# Shaping a minibinder against enamine/imine deaminase

Our target is enamine/imine deaminase, an enzyme that clears reactive intermediates of amino acid metabolism. The site is a mostly helical patch of its surface, together with some neighbouring loop residues.

Here is the target sequence: MSIERLETGARMSRIVKHNGTVYLCGQVCSDAEQNITEQTQTMLNKVEALLEQAGSSKKHMLSATIYVKSMEYFADMNAVWDAWVPEGYAPARACVEAKMARDALLVEISVVAALK

And here is the starting design, an 80-residue minibinder: DDFEYIEKVEILLLNDKFVIVKVTFKETDLSEEERARIARAAAERLLDERGLGDKVYFKSAYAGYGGSLNFALLFPKRRR

Here is the predicted structure of the unmutated complex.
């Protein structure tokens, strides 16, 4: 099966599709001056938009890896995540602490999903 | 008074989709169920004080990491 790449730049594609599976590039907030809850919410809004663009949805996520700058953000990040995830459709999830590409970024997510 | 167990109540997130209220408890032996009930009451009180009580409905309360935090999730009421 062929690989479909959408919004492809020199370093990465924002969406890669292969064999009914969707891979998103890492997603971060819309504004790094936001606090953890706002960064998480805007990050998830972008995930949702990209999934819909790809022919998927947040109900079709298979895997989600969440990177937080510090575990101090874990509870507040989860409050937003738990509100956002459709009941009964949580993906396989990991959350780990990681040094972020920019100091102001508090959270990032890597999502793999199935097509609708 | 159930609110004597509470250290702080604050709006964590407020937007057109939902409201999340963060409730920080003092050190206590309360069960998760008791903390959830108190967190709901505290969130409703805070939103009433802010003039928002009749604009939202309670959906759920859930525990945060570490045992001293609870969150209340509320959604906008539908208009007729």
């Amino acid at each position: 099966m062929s690989i479909e790449r959408l919004e492809t730049g020199a370093r990465m594609s924002r969406i890669v599709k292969h064999n009914g599976t969707v891979y998103l590039c890492g997603q971060v907030c819309s504004d790094a001056e936001q606090n953890i809850t706002e960064q998480t919410q805007t990050m998830l809004n972008k995930v949702e938009a990209l999934l819909e663009q790809a022919g998927s949805s947040k109900k079709h996520m298979l895997s989600a890896t969440i990177y937080v700058k510090s575990m101090e953000y874990f509870a507040d990040m989860n409050a937003v995540w738990d509100a956002w995830v459709p009941e009964g459709y949580a993906p396989a999830r990991a959350c780990v602490e990681a040094k972020m590409a920019r100091d102001a970024l508090l959270v990032e997510i890597s999502v793999v999903a199935a097509l609708k | 008074d159930d609110f004597e167990y509470i250290e702080k109540v604050e709006i964590l997130l407020l937007n057109d989709k939902f409201v999340i209220v963060k409730v920080t408890f003092k050190e206590t032996d309360l069960s998760e169920e008791e903390r959830a009930r108190i967190a709901r009451a505290a969130a409703e009180r805070l939103l009433d004080e802010r003039g928002l009580g009749d604009k939202v409905y309670f959906k759920s309360a859930y525990a945060g990491y570490g045992g001293s935090l609870n969150f209340a999730l509320l959604f906008p009421k539908r208009r007729r």

Every structure and outcome we discuss is computed, and none has been tested at the bench.

The binder meets the site with a beta sheet. On its first strand, L12 rests against target T37 and D76, and L13 against target Q41. On the second, F18 covers target A83, I20 lies over target A79 and V80, and K22 forms a salt bridge with target D76. On the third, Y62 leans on target A79 and D82, and Y65 on target F74. Each step starts from the running best and is judged against it.

## Step 1: F18->Y

We begin with F18->Y, which is predicted to be neutral. The binder's ring stays against target A83, and the added hydroxyl makes a hydrogen bond to target Q41. That bond brings no clear gain here, perhaps because both partners must give up water to form it. We keep the starting design.

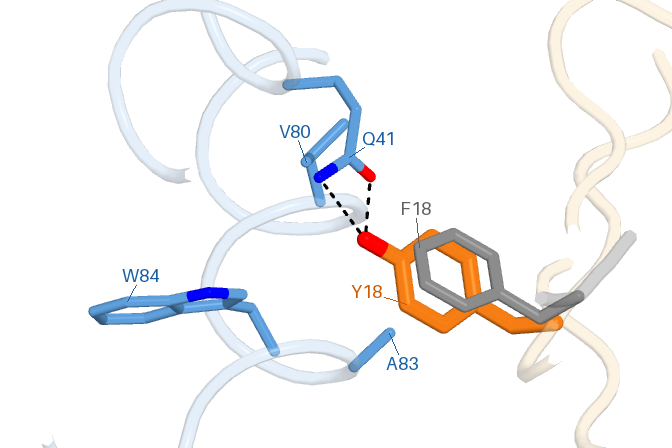
F18->Y is shown with the old side chain in gray, the new one in orange, and target Q41, V80, A83 and W84 in blue. Here and below, any dashes link polar atoms that lie close in one sampled model; the discussion ignores those that don't recur across predictions.

## Step 2: I20->W

The prediction for I20->W is deleterious. Isoleucine fits against the small hydrophobic side chains of target A79 and V80, whereas with tryptophan the binder cannot be placed reliably. The indole is probably too large for the space between sheet and helix, so I20 stays.

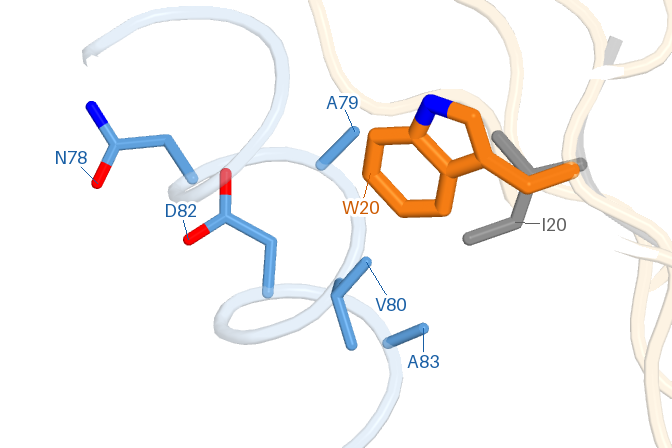
The I20->W variant is laid onto the earlier pose, near target A79, V80 and A83.

## Step 3: K22->N

Next comes K22->N, predicted to be strongly deleterious. The binder's lysine pairs with target D76, and asparagine has neither its charge nor its reach. No dependable pose emerges, which suggests that this salt bridge helps anchor the sheet. We retain K22.

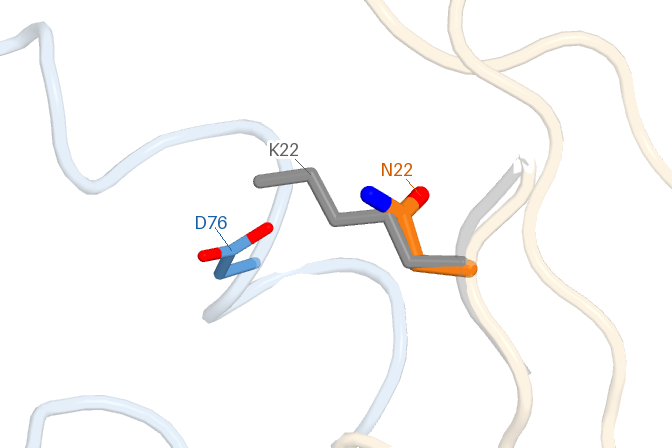
K22->N is overlaid on the earlier pose beside target D76.

## Step 4: L12->K and L13->Y

Together, L12->K and L13->Y come out as strongly deleterious in the prediction. The leucines lie against target T37, D76 and Q41, and their replacement leaves the binder's position uncertain. A partly buried charge or an oversized ring could be responsible, but we cannot separate them. Both leucines remain.

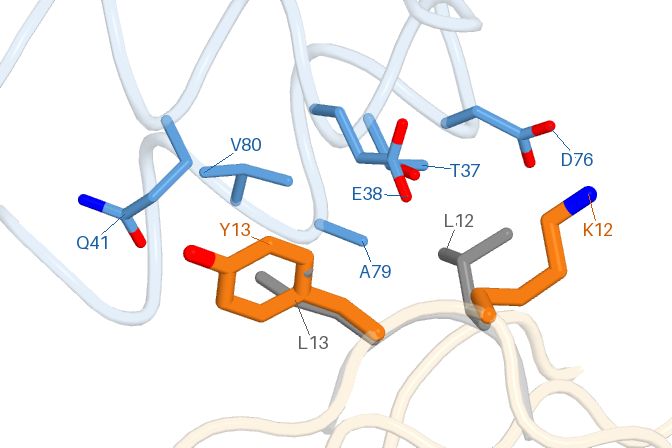
L12->K and L13->Y are laid onto the earlier pose, near target T37, Q41 and D76.

## Step 5: K17->D

In a binder loop, K17->D is predicted to make no real difference. Lysine only grazes target N45, and aspartate finds no lasting partner. The pose shifts, bringing binder K22 against target D76, while binder Y62 meets target N78 and hydrogen bonds to target D82. These new contacts yield no net advantage, and the substitution is left behind.

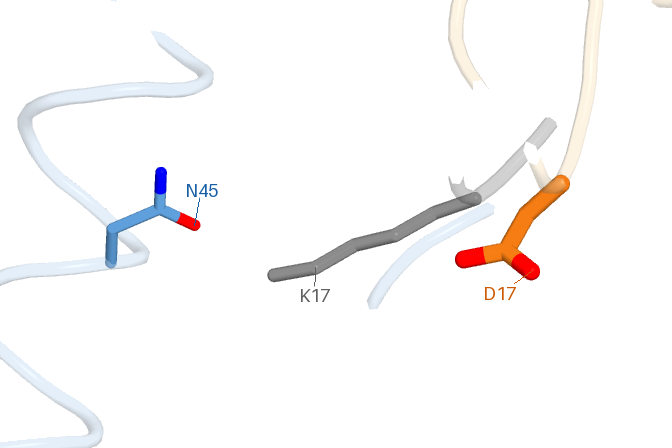
K17->D is shown beside target N45.

## Step 6: Y62->N

Y62->N, on the third strand, is predicted to be beneficial. Where tyrosine lies against target A79 and D82, asparagine nestles by target A75 and N78 and hydrogen bonds to D82. Its neighbours join in: binder S60 now touches and hydrogen bonds to target D82, and binder K59 bonds to the backbone of target V85.

A plausible reading is that the smaller, polar side chain lets this strand settle against the helix. We carry N62 forward in a new running best.

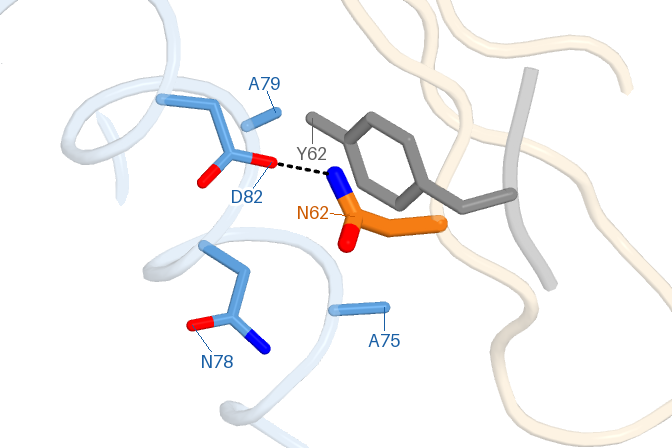
Y62->N is shown with the old binder laid onto the new pose, among target A75, N78, A79 and D82.

## Step 7: E4->R and Y57->R

For E4->R with Y57->R, the predicted effect is beneficial. Binder position 4, in a loop, has no persistent target contact before or after. On the third strand, tyrosine 57 only brushes target E87, whereas arginine forms a salt bridge with it. Binder K59 also settles against E87, and binder Y65 against target M71.

The salt bridge is the tempting explanation, but both substitutions make the binder more positive, which may suit this acidic site, and neither is tested alone. Both enter the running best.

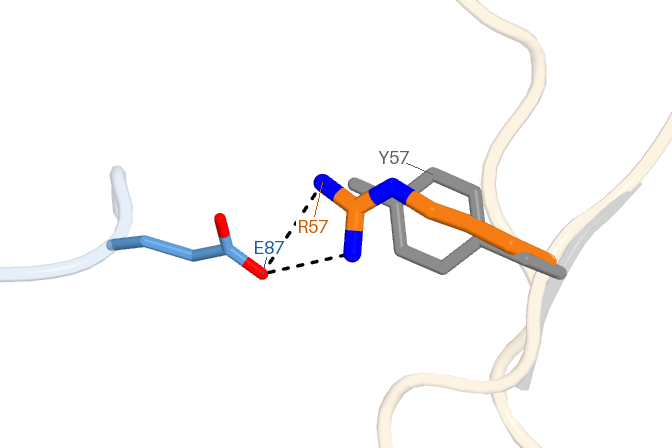
Y57->R is shown next to target E87.

## Step 8: N70->A

On the fourth strand, N70->A is predicted to be severely deleterious. Asparagine touches and hydrogen bonds to target D76, while alanine has no stable contact. The pose moves: binder L12 meets target D76, and binder F71 meets target A75 and A79. Meanwhile, binder R57 loses its salt bridge to target E87, and binder K59 its bonds to the backbone of target D82 and V85.

The N70 hydrogen bond may therefore help align the whole sheet. We keep it.

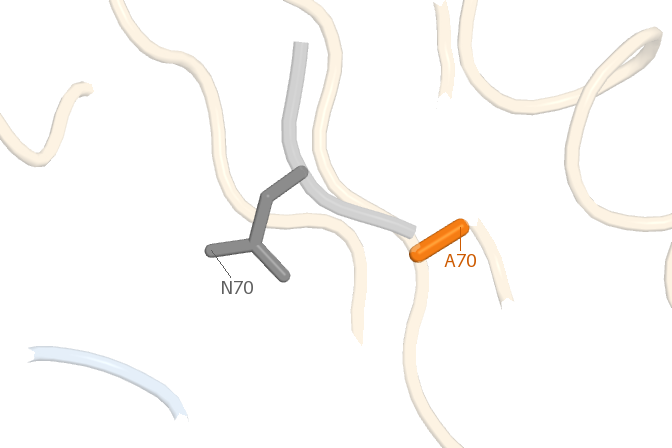
N70->A is shown with the old binder laid onto the new pose and no target residue near enough to draw.

## Step 9: I20->A and Y65->F

Combining I20->A with Y65->F gives a strongly deleterious prediction. In the running best, I20 contacts target A79, and Y65 contacts target M71 and E72. The variant has no well-defined placement. Alanine may leave a hollow at the interface, though the missing tyrosine hydroxyl could also matter. Neither substitution goes forward.

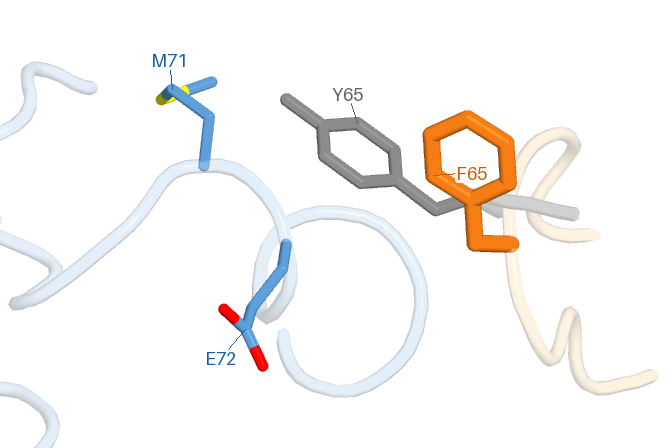
Y65->F is overlaid on the earlier pose beside target M71 and E72.

## Step 10: K59->N

K59->N is predicted to be deleterious. The binder's lysine stretches along target D82 and E87 and hydrogen bonds to the backbone of target D82 and V85. Asparagine preserves only the bond to D82. It seems too short to cover this surface, so the running best keeps lysine.

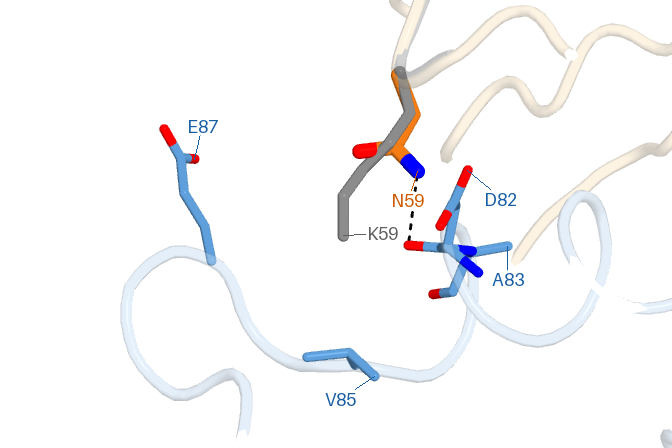
K59->N appears with target D82, A83, V85 and E87.

## Step 11: F18->Y

We return to F18->Y, and the prediction is beneficial. Tyrosine preserves the contact with target A83 and adds the hydrogen bond to target Q41, as before, but now it also presses against Q41.

The substitutions accepted since step 1 may have seated the sheet so that this ring fits more closely. A substitution's value can depend on the rest of the design. Y18 joins the running best.

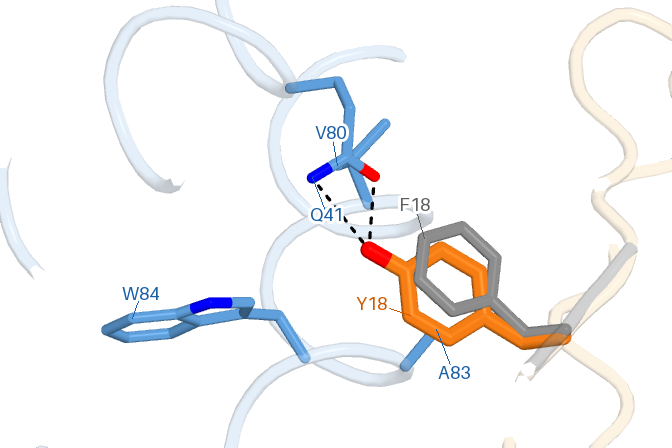
F18->Y appears among target Q41, V80, A83 and W84.

## Step 12: G64->W

With G64->W, the predicted outcome is strongly deleterious. This third-strand glycine just skims target A75, and the tryptophan variant has no trustworthy pose. What looks like a gap to fill may be a close approach with no room for a large ring. G64 stays.

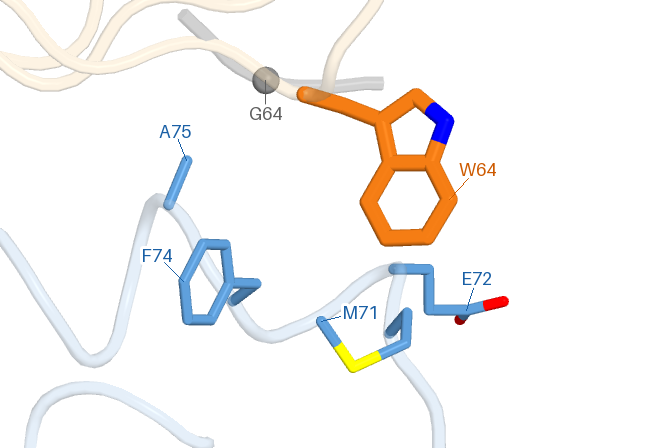
G64->W is laid onto the earlier pose, near target M71, E72, F74 and A75.

## Step 13: L13->F and R57->E

The pair L13->F and R57->E is predicted to be highly deleterious. Phenylalanine touches target T37 and Q41 just as leucine does, but glutamate at binder position 57 loses the salt bridge to target E87 and finds no replacement. Putting an acid near an acid is the likelier cause, although the ring may contribute. We discard both.

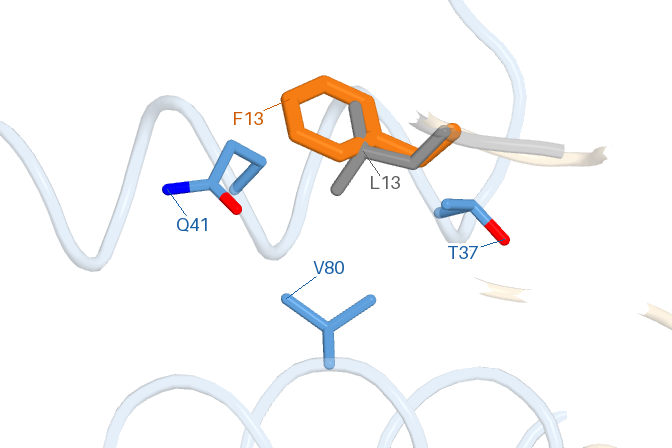
L13->F is shown with target T37, Q41 and V80.

## Step 14: L12->Y and G64->R

For L12->Y with G64->R, the prediction is strongly deleterious. Tyrosine keeps leucine's contact with target T37, reaches target E38 and hydrogen bonds to target N35. Arginine lies against target A75, which glycine only skims, and forms a salt bridge with target D76. Elsewhere, binder L14 meets target Q41 and binder I20 meets target V80, while binder L13 comes away from target T37 and Q41.

These contacts look mostly like gains and do not readily explain so large a setback. The running best is unchanged.

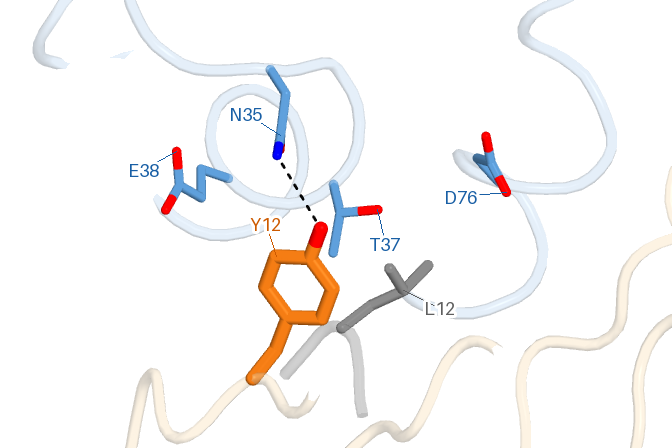
L12->Y is shown with target N35, T37, E38 and D76.

## Step 15: N15->D and K59->E

N15->D and K59->E are together predicted to be severely deleterious. The binder's loop residue N15 scarcely reaches target Q41, whereas K59 engages target D82, V85 and E87. The variant cannot be positioned with confidence. Repulsion between the new glutamate and the target's acids is plausible, but it is not isolated from the loop substitution. We keep neither.

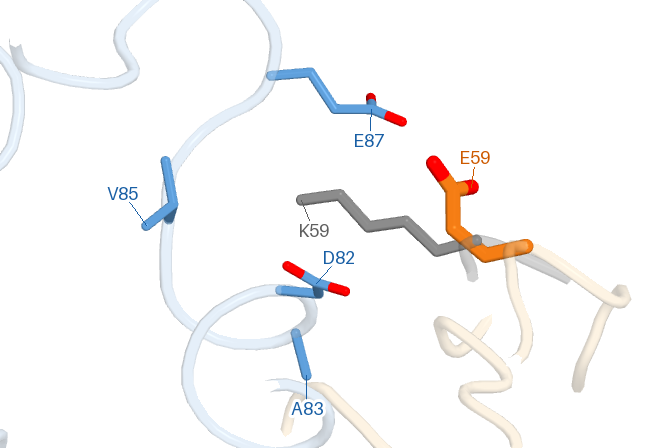
K59->E is overlaid on the earlier pose, near target D82, A83, V85 and E87.

## Step 16: L13->I

L13->I is neutral in the prediction. Isoleucine maintains the contacts with target T37 and Q41 and adds target V80, while binder Y18 no longer presses against Q41. The gain and loss may offset each other, and we stay with leucine.

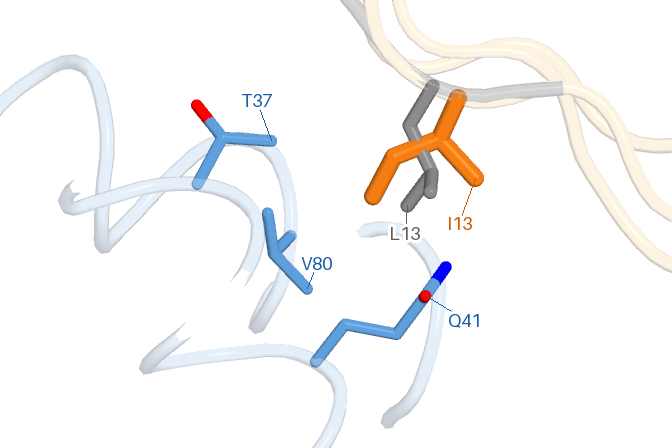
L13->I appears beside target T37, Q41 and V80.

## Step 17: K59->Y

K59->Y is predicted to be neutral. Tyrosine gives up lysine's hydrogen bonds to the target backbone but still lies along target D82 and E87. Binder I20 picks up target V80, and binder K17 comes near the similarly charged target K58.

Recall that asparagine keeps a backbone bond, loses the packing and fares worse. Covering this surface may thus matter more than bonding to its backbone. Lysine is retained.

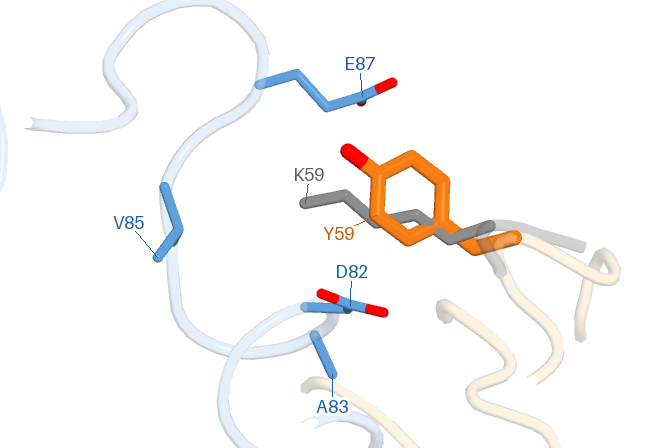
K59->Y is shown with target D82, A83, V85 and E87.

## The design with E4->R, F18->Y, Y57->R and Y62->N

The overall best is the design from step 11. It is predicted to be far better than the start, and its interface is modelled with confidence.

Here is its sequence: DDFRYIEKVEILLLNDKYVIVKVTFKETDLSEEERARIARAAAERLLDERGLGDKVRFKSANAGYGGSLNFALLFPKRRR

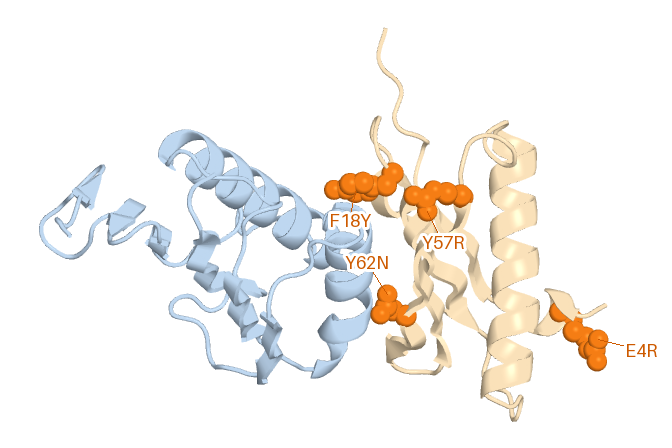
The whole final complex shows the target in pale blue, the binder in pale orange, and the side chains that differ from the start as orange spheres.

So what does this target want from a binder? Over target T37, Q41, A79 and A83, the predictions favor a closely fitting, largely hydrophobic face. The binder supplies L12, leucine or isoleucine at 13, I20, A72 and L74, with Y18 offering both a ring and a hydrogen bond to target Q41.

For the target's acids, they favor positive charges and hydrogen bond donors: binder K22 and N70 for target D76, binder S60 and a compact N62 for target D82, and binder R57 for target E87. Binder position 59 appears to need a side chain long enough to lie along those last two acids, such as lysine or tyrosine.

The predictions argue against tryptophan at binder positions 20 and 64, and against shortening K22, K59 or N70. With less certainty, because the substitutions come in pairs, they also discourage alanine at 20, lysine or tyrosine at 12, aromatic rings at 13, arginine at 64, and acids at 57 or 59.